# Fitting a nanobody to the helices of a putative pterin-4-alpha-carbinolamine dehydratase

Charged and polar side chains are content in water, and a binder that buries them must offer something in return. That was the problem posed by this largely helical site on a putative pterin-4-alpha-carbinolamine dehydratase from Rhodospirillales, where glutamates, histidines and basic residues lie among small nonpolar patches. Every structure and effect described here was predicted by a model, and none was verified by measurement.

The target: MSDRLVGAHRQTALKELHGWSEVLERDAIRKTYHFADFPAAWGFMNQVALLAEKTGHHPEWFNDLGRVEVILYTRSADAVTPADIEFAHRLDQMAPLHDR

The starting nanobody: QVQLQESGGGLVQAGGSLRLSCAASGSNIRLYSTDWDRQAPGKQRELVATIELNGRTKYADSVKGRFTISRDNAKNTVYLQMNSLKPEDTAVYYCNALIREGRGHYNLYWGQGTQVTVSS

Predicted structure:
Amino acid sequence: MSDRLVGAHRQTALKELHGWSEVLERDAIRKTYHFADFPAAWGFMNQVALLAEKTGHHPEWFNDLGRVEVILYTRSADAVTPADIEFAHRLDQMAPLHDR
Amino acid sequence: QVQLQESGGGLVQAGGSLRLSCAASGSNIRLYSTDWDRQAPGKQRELVATIELNGRTKYADSVKGRFTISRDNAKNTVYLQMNSLKPEDTAVYYCNALIREGRGHYNLYWGQGTQVTVSS
Repeated sequence: MSDRLVGAHRQTALKELHGWSEVLERDAIRKTYHFADFPAAWGFMNQVALLAEKTGHHPEWFNDLGRVEVILYTRSADAVTPADIEFAHRLDQMAPLHDR
Repeated sequence: QVQLQESGGGLVQAGGSLRLSCAASGSNIRLYSTDWDRQAPGKQRELVATIELNGRTKYADSVKGRFTISRDNAKNTVYLQMNSLKPEDTAVYYCNALIREGRGHYNLYWGQGTQVTVSS
């Protein structure tokens, strides 16, 4: 069985996330985080980088000053899997800690 | 360790009823969504019914009005009540679920299946 999230499992998982949306014409999800300044954004990105290395799950991302854009999918599945949902929740838990 | 176990299958005459159960075992788990699928010999697996975390349900057209999916969160168990059964409902029924473990670990799980046979 594939780990790919489809149908009701996908819809249920996405409804439980805040601010994440599907990427057009890709099986991936994205969110843009806005921080007060670059040091806040950088702090968030450094914590995410440590999580990525610990879990072996790495986002695609872009940073411009206080803005951080994150795209998640599971490279081995070329799709969104439960691992992406888990990672997204952890990022949402981390972001408020850096925007204080 | 999380496992899904189906039960309640068996042989029943057309027009009869059965209730299938899909029990999730494990500590500190939450059922996010659960599907019942079925597969008849020589046919592709098809979605029969689904229940989402918020309680929303969906049914295949072939079972609407006859089958009802429900969930008991205290028991981490999802049920499929099958009424007015027809021979064409004969299949192996599988449950599969998106389950959160602990505070943030998510996985898909599949049960082993339970046979439903509806005789004429």

Numbering runs sequentially along each chain, without an antibody scheme. Each mutant was built on and compared with the best design so far, called the template.

## His105 to Pro

The binder's His105, in CDR3, hydrogen-bonded to the target's Glu86. With proline there, the mutant was predicted to fall far short of the template.

The model could not place it reliably on the target. Proline cannot donate that hydrogen bond and also restricts the backbone, and either could have unsettled the loop.

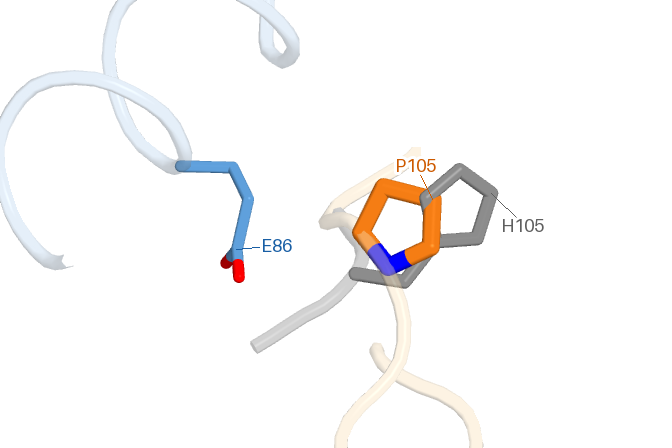
His105 to Pro beside Glu86, with the old side chain gray, the new one orange and target residues blue. Throughout, dashed lines are the polar contacts of just the one model drawn; a bond that most other predictions lack is treated as absent in the text.

## Ile29 to Phe, Gly104 to Ile and Asn107 to Glu

Ile29, in CDR1, had no lasting contact, while in CDR3 Gly104 grazed the target's Glu86 and Asn107 its Pro82. Together the edits were expected to make a tighter binder, and this became the template.

Ile104 now lay against the target's Glu86, His89 and Arg90, whereas Phe29 and Glu107 added no contacts. The binder's Tyr32 gained a hydrogen bond to Glu16, while its Leu53 and Tyr106 lost packing against Glu16 and Glu86, respectively. Covering more helix with isoleucine was a plausible benefit, though no edit was tested alone.

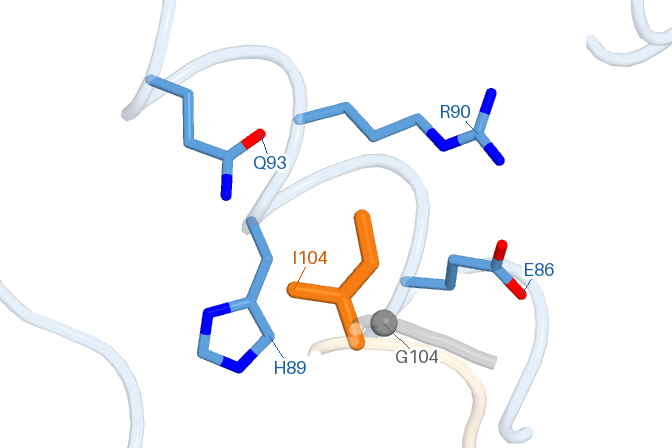
Gly104 to Ile among the target's Glu86, His89, Arg90 and Gln93.

## Ser33 to Asn and Ala97 to Val

Ser33, in CDR1, rested on the target's Ala8 and His9 and hydrogen-bonded to the histidine; Ala97, in CDR3, only brushed His9. The pair seemed to hurt predicted binding badly.

No dependable pose emerged. Both replacements were larger, so crowding near His9 was a possible cause.

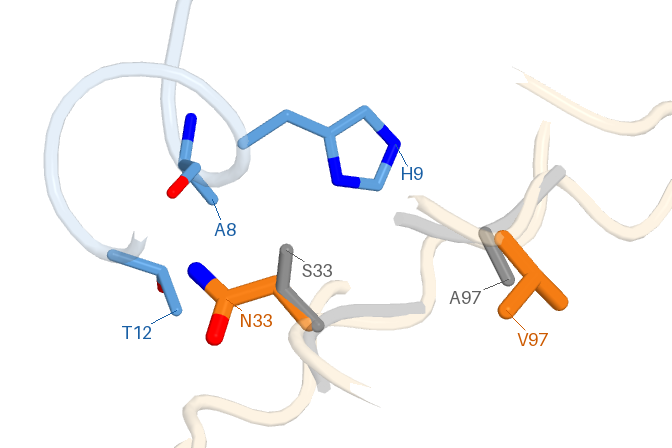
Ser33 to Asn and Ala97 to Val, overlaid on the template's pose near the target's Ala8, His9 and Thr12.

## Leu98 to Tyr and Tyr106 to Ser

In CDR3, Leu98 sat against the target's His9 and Ala13, and Tyr106 covered its Pro82, Ile85 and His89, hydrogen-bonding to the last. Carrying both edits, the modelled complex appeared far less stable.

Its arrangement was uncertain. Serine could hardly replace a ring spanning three residues, and tyrosine may have been too bulky at 98.

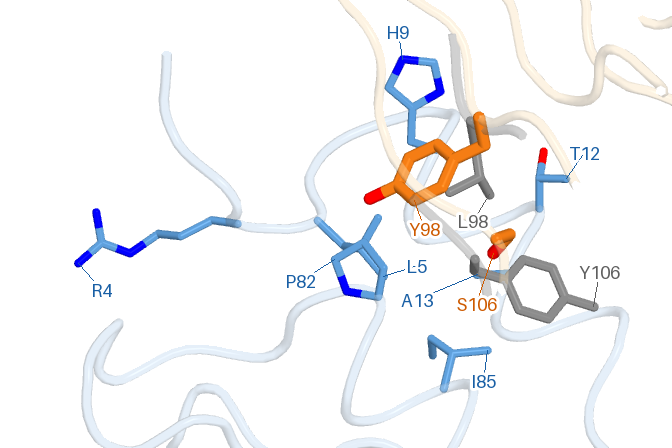
Leu98 to Tyr and Tyr106 to Ser, overlaid on the template's pose by the target's His9, Ala13, Pro82 and Ile85.

## Asn96 to Thr, Tyr106 to Phe and Leu108 to Tyr

Asn96 hydrogen-bonded to the target's His9, Tyr106 bonded to its His89, and Leu108 lay on its Asp3, Leu5 and His9. The computed effect of these CDR3 edits was to weaken binding greatly.

The mutant found no convincing position. Shortening residue 96, removing the hydroxyl at 106 and enlarging 108 could each have contributed.

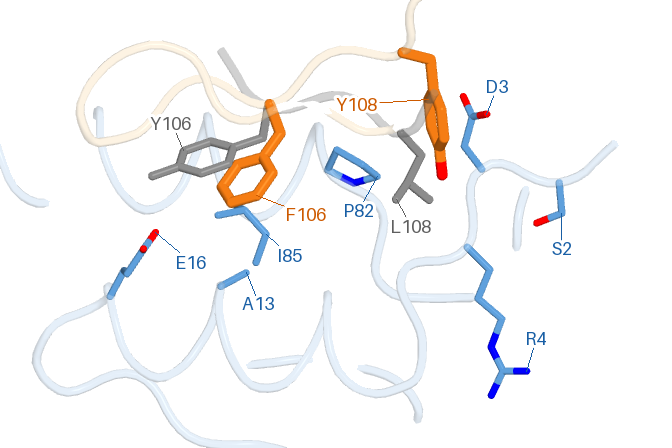
Leu108 to Tyr and Tyr106 to Phe near the target's Asp3, Glu16, Pro82 and Ile85.

## Ser33 to His and Leu108 to Phe

Ser33 and Leu108 both touched the target's His9, the leucine also reaching its Asp3 and Leu5 in the N-terminal loop. With rings at both positions, the binder was predicted to underperform the template by a wide margin.

Its placement was unresolved, perhaps because one or both rings needed more room than these sites offered.

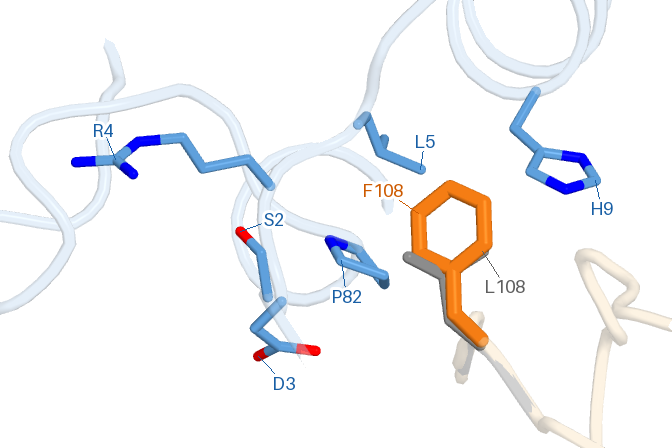
Leu108 to Phe, overlaid on the template's pose by the target's Asp3, Leu5, His9 and Pro82.

## Thr34 to Tyr and Tyr106 to Thr

Thr34, in CDR1, skimmed the target's His9, while Tyr106 spanned its Pro82, Ile85 and His89. In the model, this mutant did far worse than the template.

It gave no trustworthy complex. Losing the ring at 106 was again a suspect, though added bulk at 34 could also have been responsible.

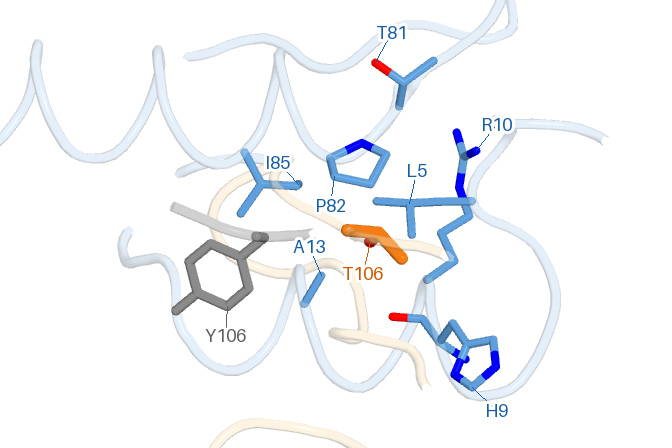
Tyr106 to Thr, overlaid on the template's pose near the target's His9, Ala13, Pro82 and Ile85.

## Leu53 to Tyr

Leu53, in CDR2, only lightly touched the target's Thr12 and Glu16. Tyrosine was expected to make binding neither tighter nor looser, and the template was kept.

The ring merely grazed Thr12, suggesting that this position lay too near the rim for extra surface to matter.

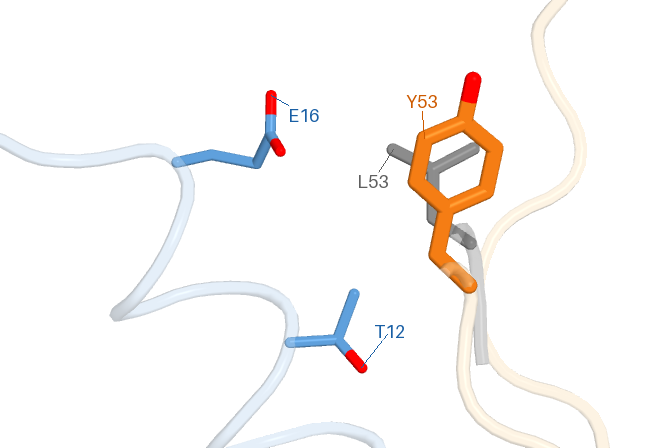
Leu53 to Tyr beside the target's Thr12 and Glu16.

## Thr34 to Val and Leu108 to Ile

Thr34 was marginally in contact with the target's His9, and Leu108 rested on its Asp3, Leu5 and His9. These edits seemed to help predicted binding, and both were carried forward.

Val34 stayed marginal, while Ile108 kept leucine's partners and added the target's Pro82. Both edits preserved size, so the gain may have come from better shape matching, or from making 34 nonpolar.

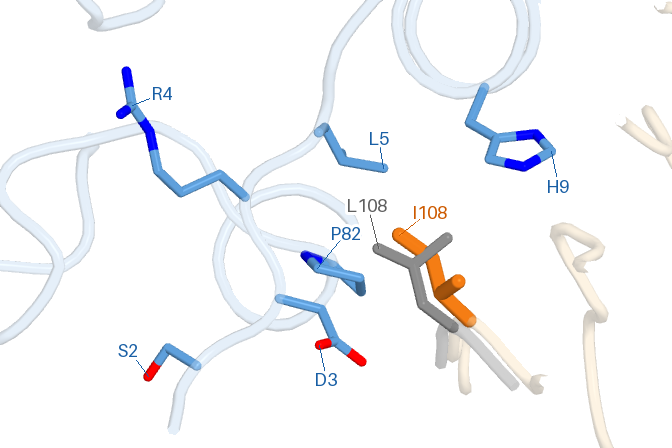
Leu108 to Ile among the target's Asp3, Leu5, His9 and Pro82.

## Arg56 to Asp

Arg56, in CDR2, held its positive charge near the target's Lys15. With the charge reversed, the modelled complex appeared about as stable as the template, which stayed.

Asp56 formed no persistent contact. It was probably too short to pair with the lysine, and the original repulsion may have been screened by water.

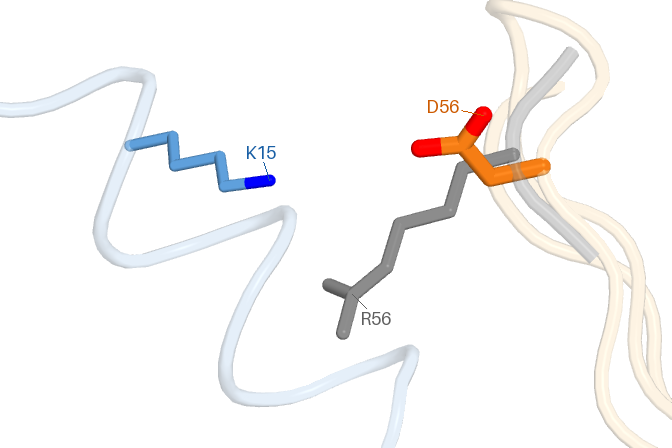
Arg56 to Asp near the target's Lys15.

## Ile104 to His

Ile104 lay across the target's Glu86, His89 and Arg90. The predicted effect of histidine was to leave binding essentially as it was, so isoleucine remained.

His104 packed against only His89 and Arg90, while the binder's Tyr106 recovered a hydrogen bond to His89 that this template lacked. The loss and gain may have cancelled.

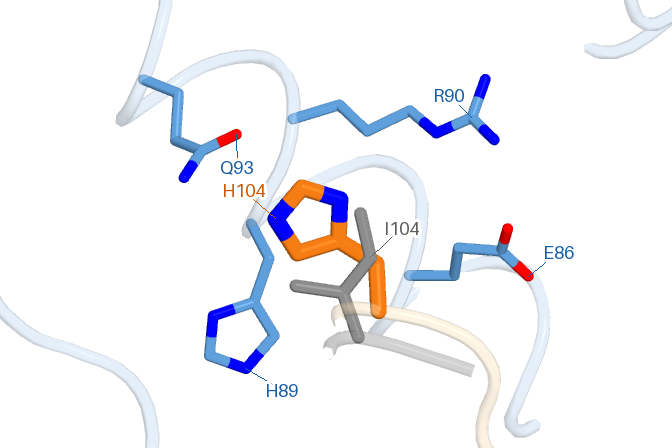
Ile104 to His among the target's Glu86, His89, Arg90 and Gln93.

## Tyr32 to Leu, Asn96 to Asp and Tyr106 to Asn

Tyr32, in CDR1, leaned on the target's Thr12 and Glu16 and hydrogen-bonded to the glutamate. Asn96 bonded to the target's His9, and Tyr106 rested on its Ile85 and His89. With all three edits, the binder was computed to trail the template badly.

No reliable pose was found. Two aromatic rings had gone and a charge had appeared beside His9, and this mutant could not separate those effects.

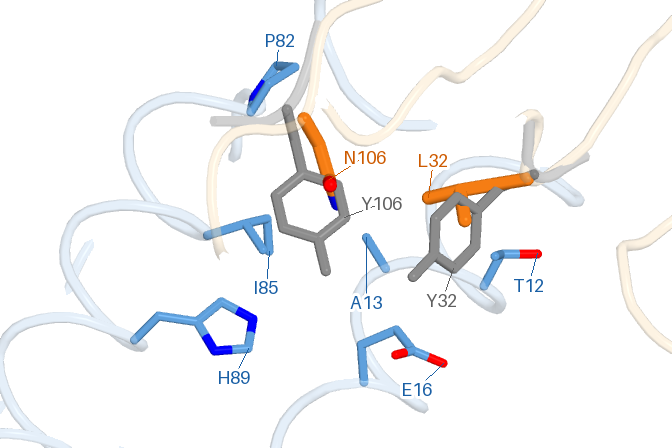
Tyr106 to Asn and Tyr32 to Leu, overlaid on the template's pose by the target's Thr12, Glu16, Ile85 and His89.

## Ser33 to Leu and Glu107 to Trp

Ser33 now hydrogen-bonded to the target's His9 and Thr12 and touched its Ala8; Glu107 just reached its Pro82. The model put this mutant far below the template.

Its docking was uncertain. Leucine would forfeit serine's side-chain bonds and demand more space, although the tryptophan could not be excluded as the cause.

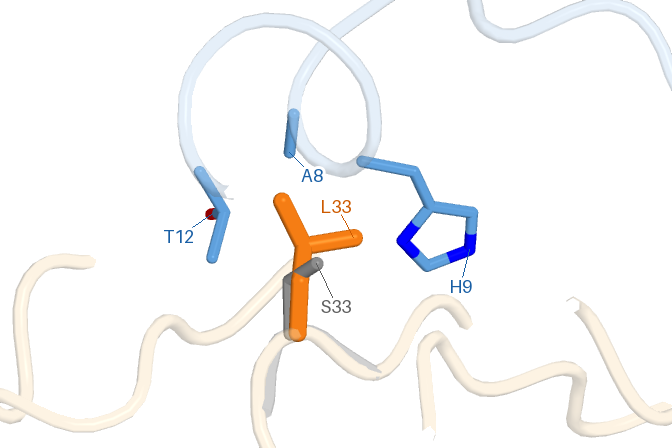
Ser33 to Leu, overlaid on the template's pose near the target's Ala8, His9 and Thr12.

## Tyr32 to Leu

Tyr32 packed against the target's Thr12 and Glu16 and hydrogen-bonded to Glu16. This edit alone was expected to make a much tighter binder, and it became the template.

Leu32 kept the packing, while Glu16 acquired a salt bridge from the binder's Arg100 and a hydrogen bond from its Tyr106. The binder's Ser33 shifted its packing from Ala8 to Thr12, and its Ile108 left His9. The smaller leucine probably opened Glu16 to CDR3. The earlier triple mutant's loss therefore pointed to Asp96, Asn106 or both.

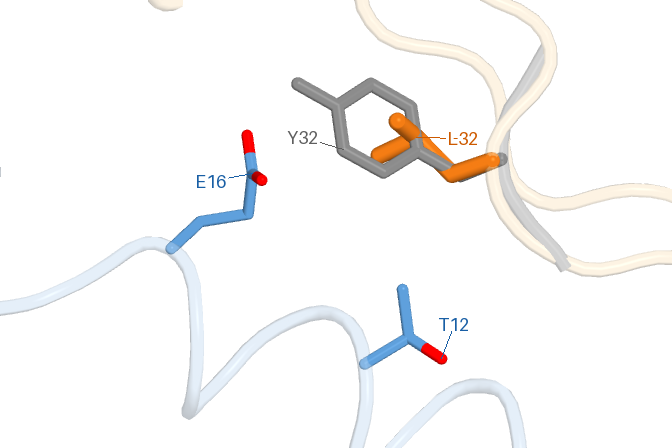
Tyr32 to Leu against the target's Thr12 and Glu16.

## Arg100 to Gln

Arg100, in CDR3, formed the salt bridge to the target's Glu16. Glutamine seemed to hurt predicted binding severely.

The binder no longer had a well-defined position. Glutamine is polar but shorter and neutral, so arginine's charge, reach or both apparently mattered.

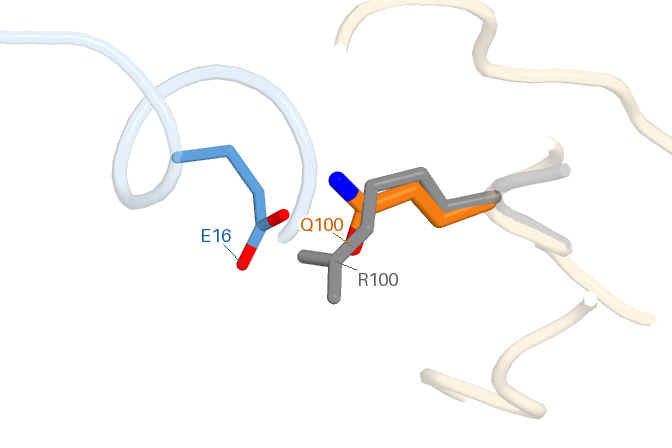
Arg100 to Gln, overlaid on the template's pose beside the target's Glu16.

## Ser33 to Leu and Tyr106 to Phe

Ser33 bonded to the target's His9 and touched its Thr12. Tyr106 packed against the target's Glu16, Pro82, Ile85 and His89, hydrogen-bonding to Glu16 and His89. Carrying both edits, the modelled complex appeared much less stable.

No credible pose resulted. Each edit removed a hydroxyl from a bonding residue, and the leucine also added bulk, so neither could be singled out.

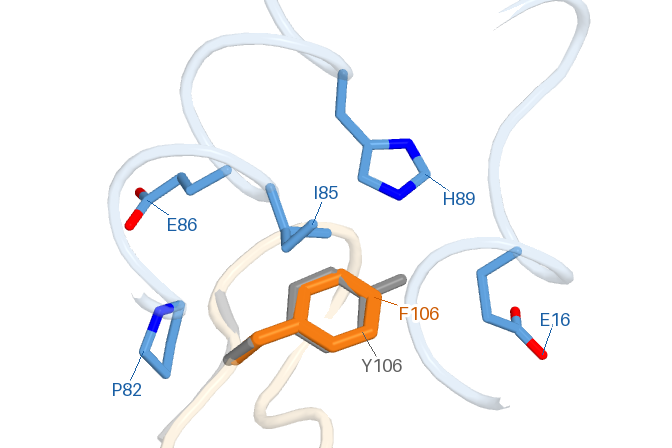
Tyr106 to Phe among the target's Glu16, Pro82, Ile85, Glu86 and His89.

## What this target wants from a binder

The best design carried Phe29, Leu32, Val34, Ile104, Glu107 and Ile108. It was predicted to bind far better than the starting nanobody, through a confidently modelled interface.

Its sequence: QVQLQESGGGLVQAGGSLRLSCAASGSNFRLLSVDWDRQAPGKQRELVATIELNGRTKYADSVKGRFTISRDNAKNTVYLQMNSLKPEDTAVYYCNALIREGRIHYEIYWGQGTQVTVSS

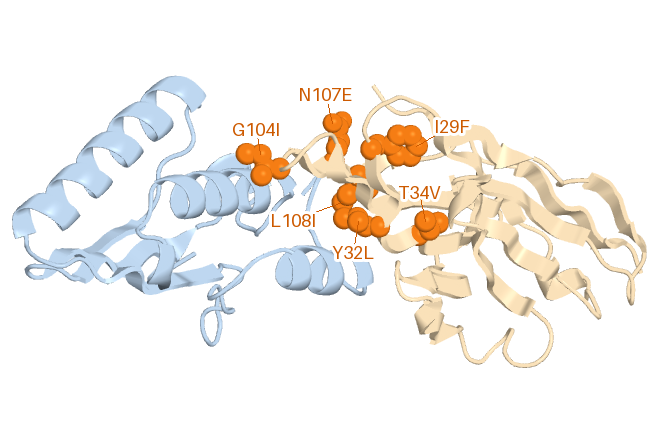
The final complex, with the target pale blue, the binder pale orange and side chains differing from the start as orange spheres.

The predictions favored surrounding the target's Glu16 with leucine at binder position 32, arginine at 100 and tyrosine at 106, whose ring also covered the second helix. The target's His9 was met by the small, polar Ser33 and Asn96, and its Glu86 by His105. Aliphatic side chains filled in around these bonds: Leu98 on the first helix, Ile104 on the second, and Ile108 against the target's Leu5 and Pro82. The binder's Thr50 and Glu52, never varied, met the target's Ala8 and Lys15.

The predictions were indifferent to the edits tried at 53 and 56, and to histidine at 104. They argued directly against proline at 105 and glutamine at 100. They also disfavored every mutant that enlarged Ser33, replaced Asn96 or Tyr106, or put a ring at 34, 98 or 108, although those edits always came with others.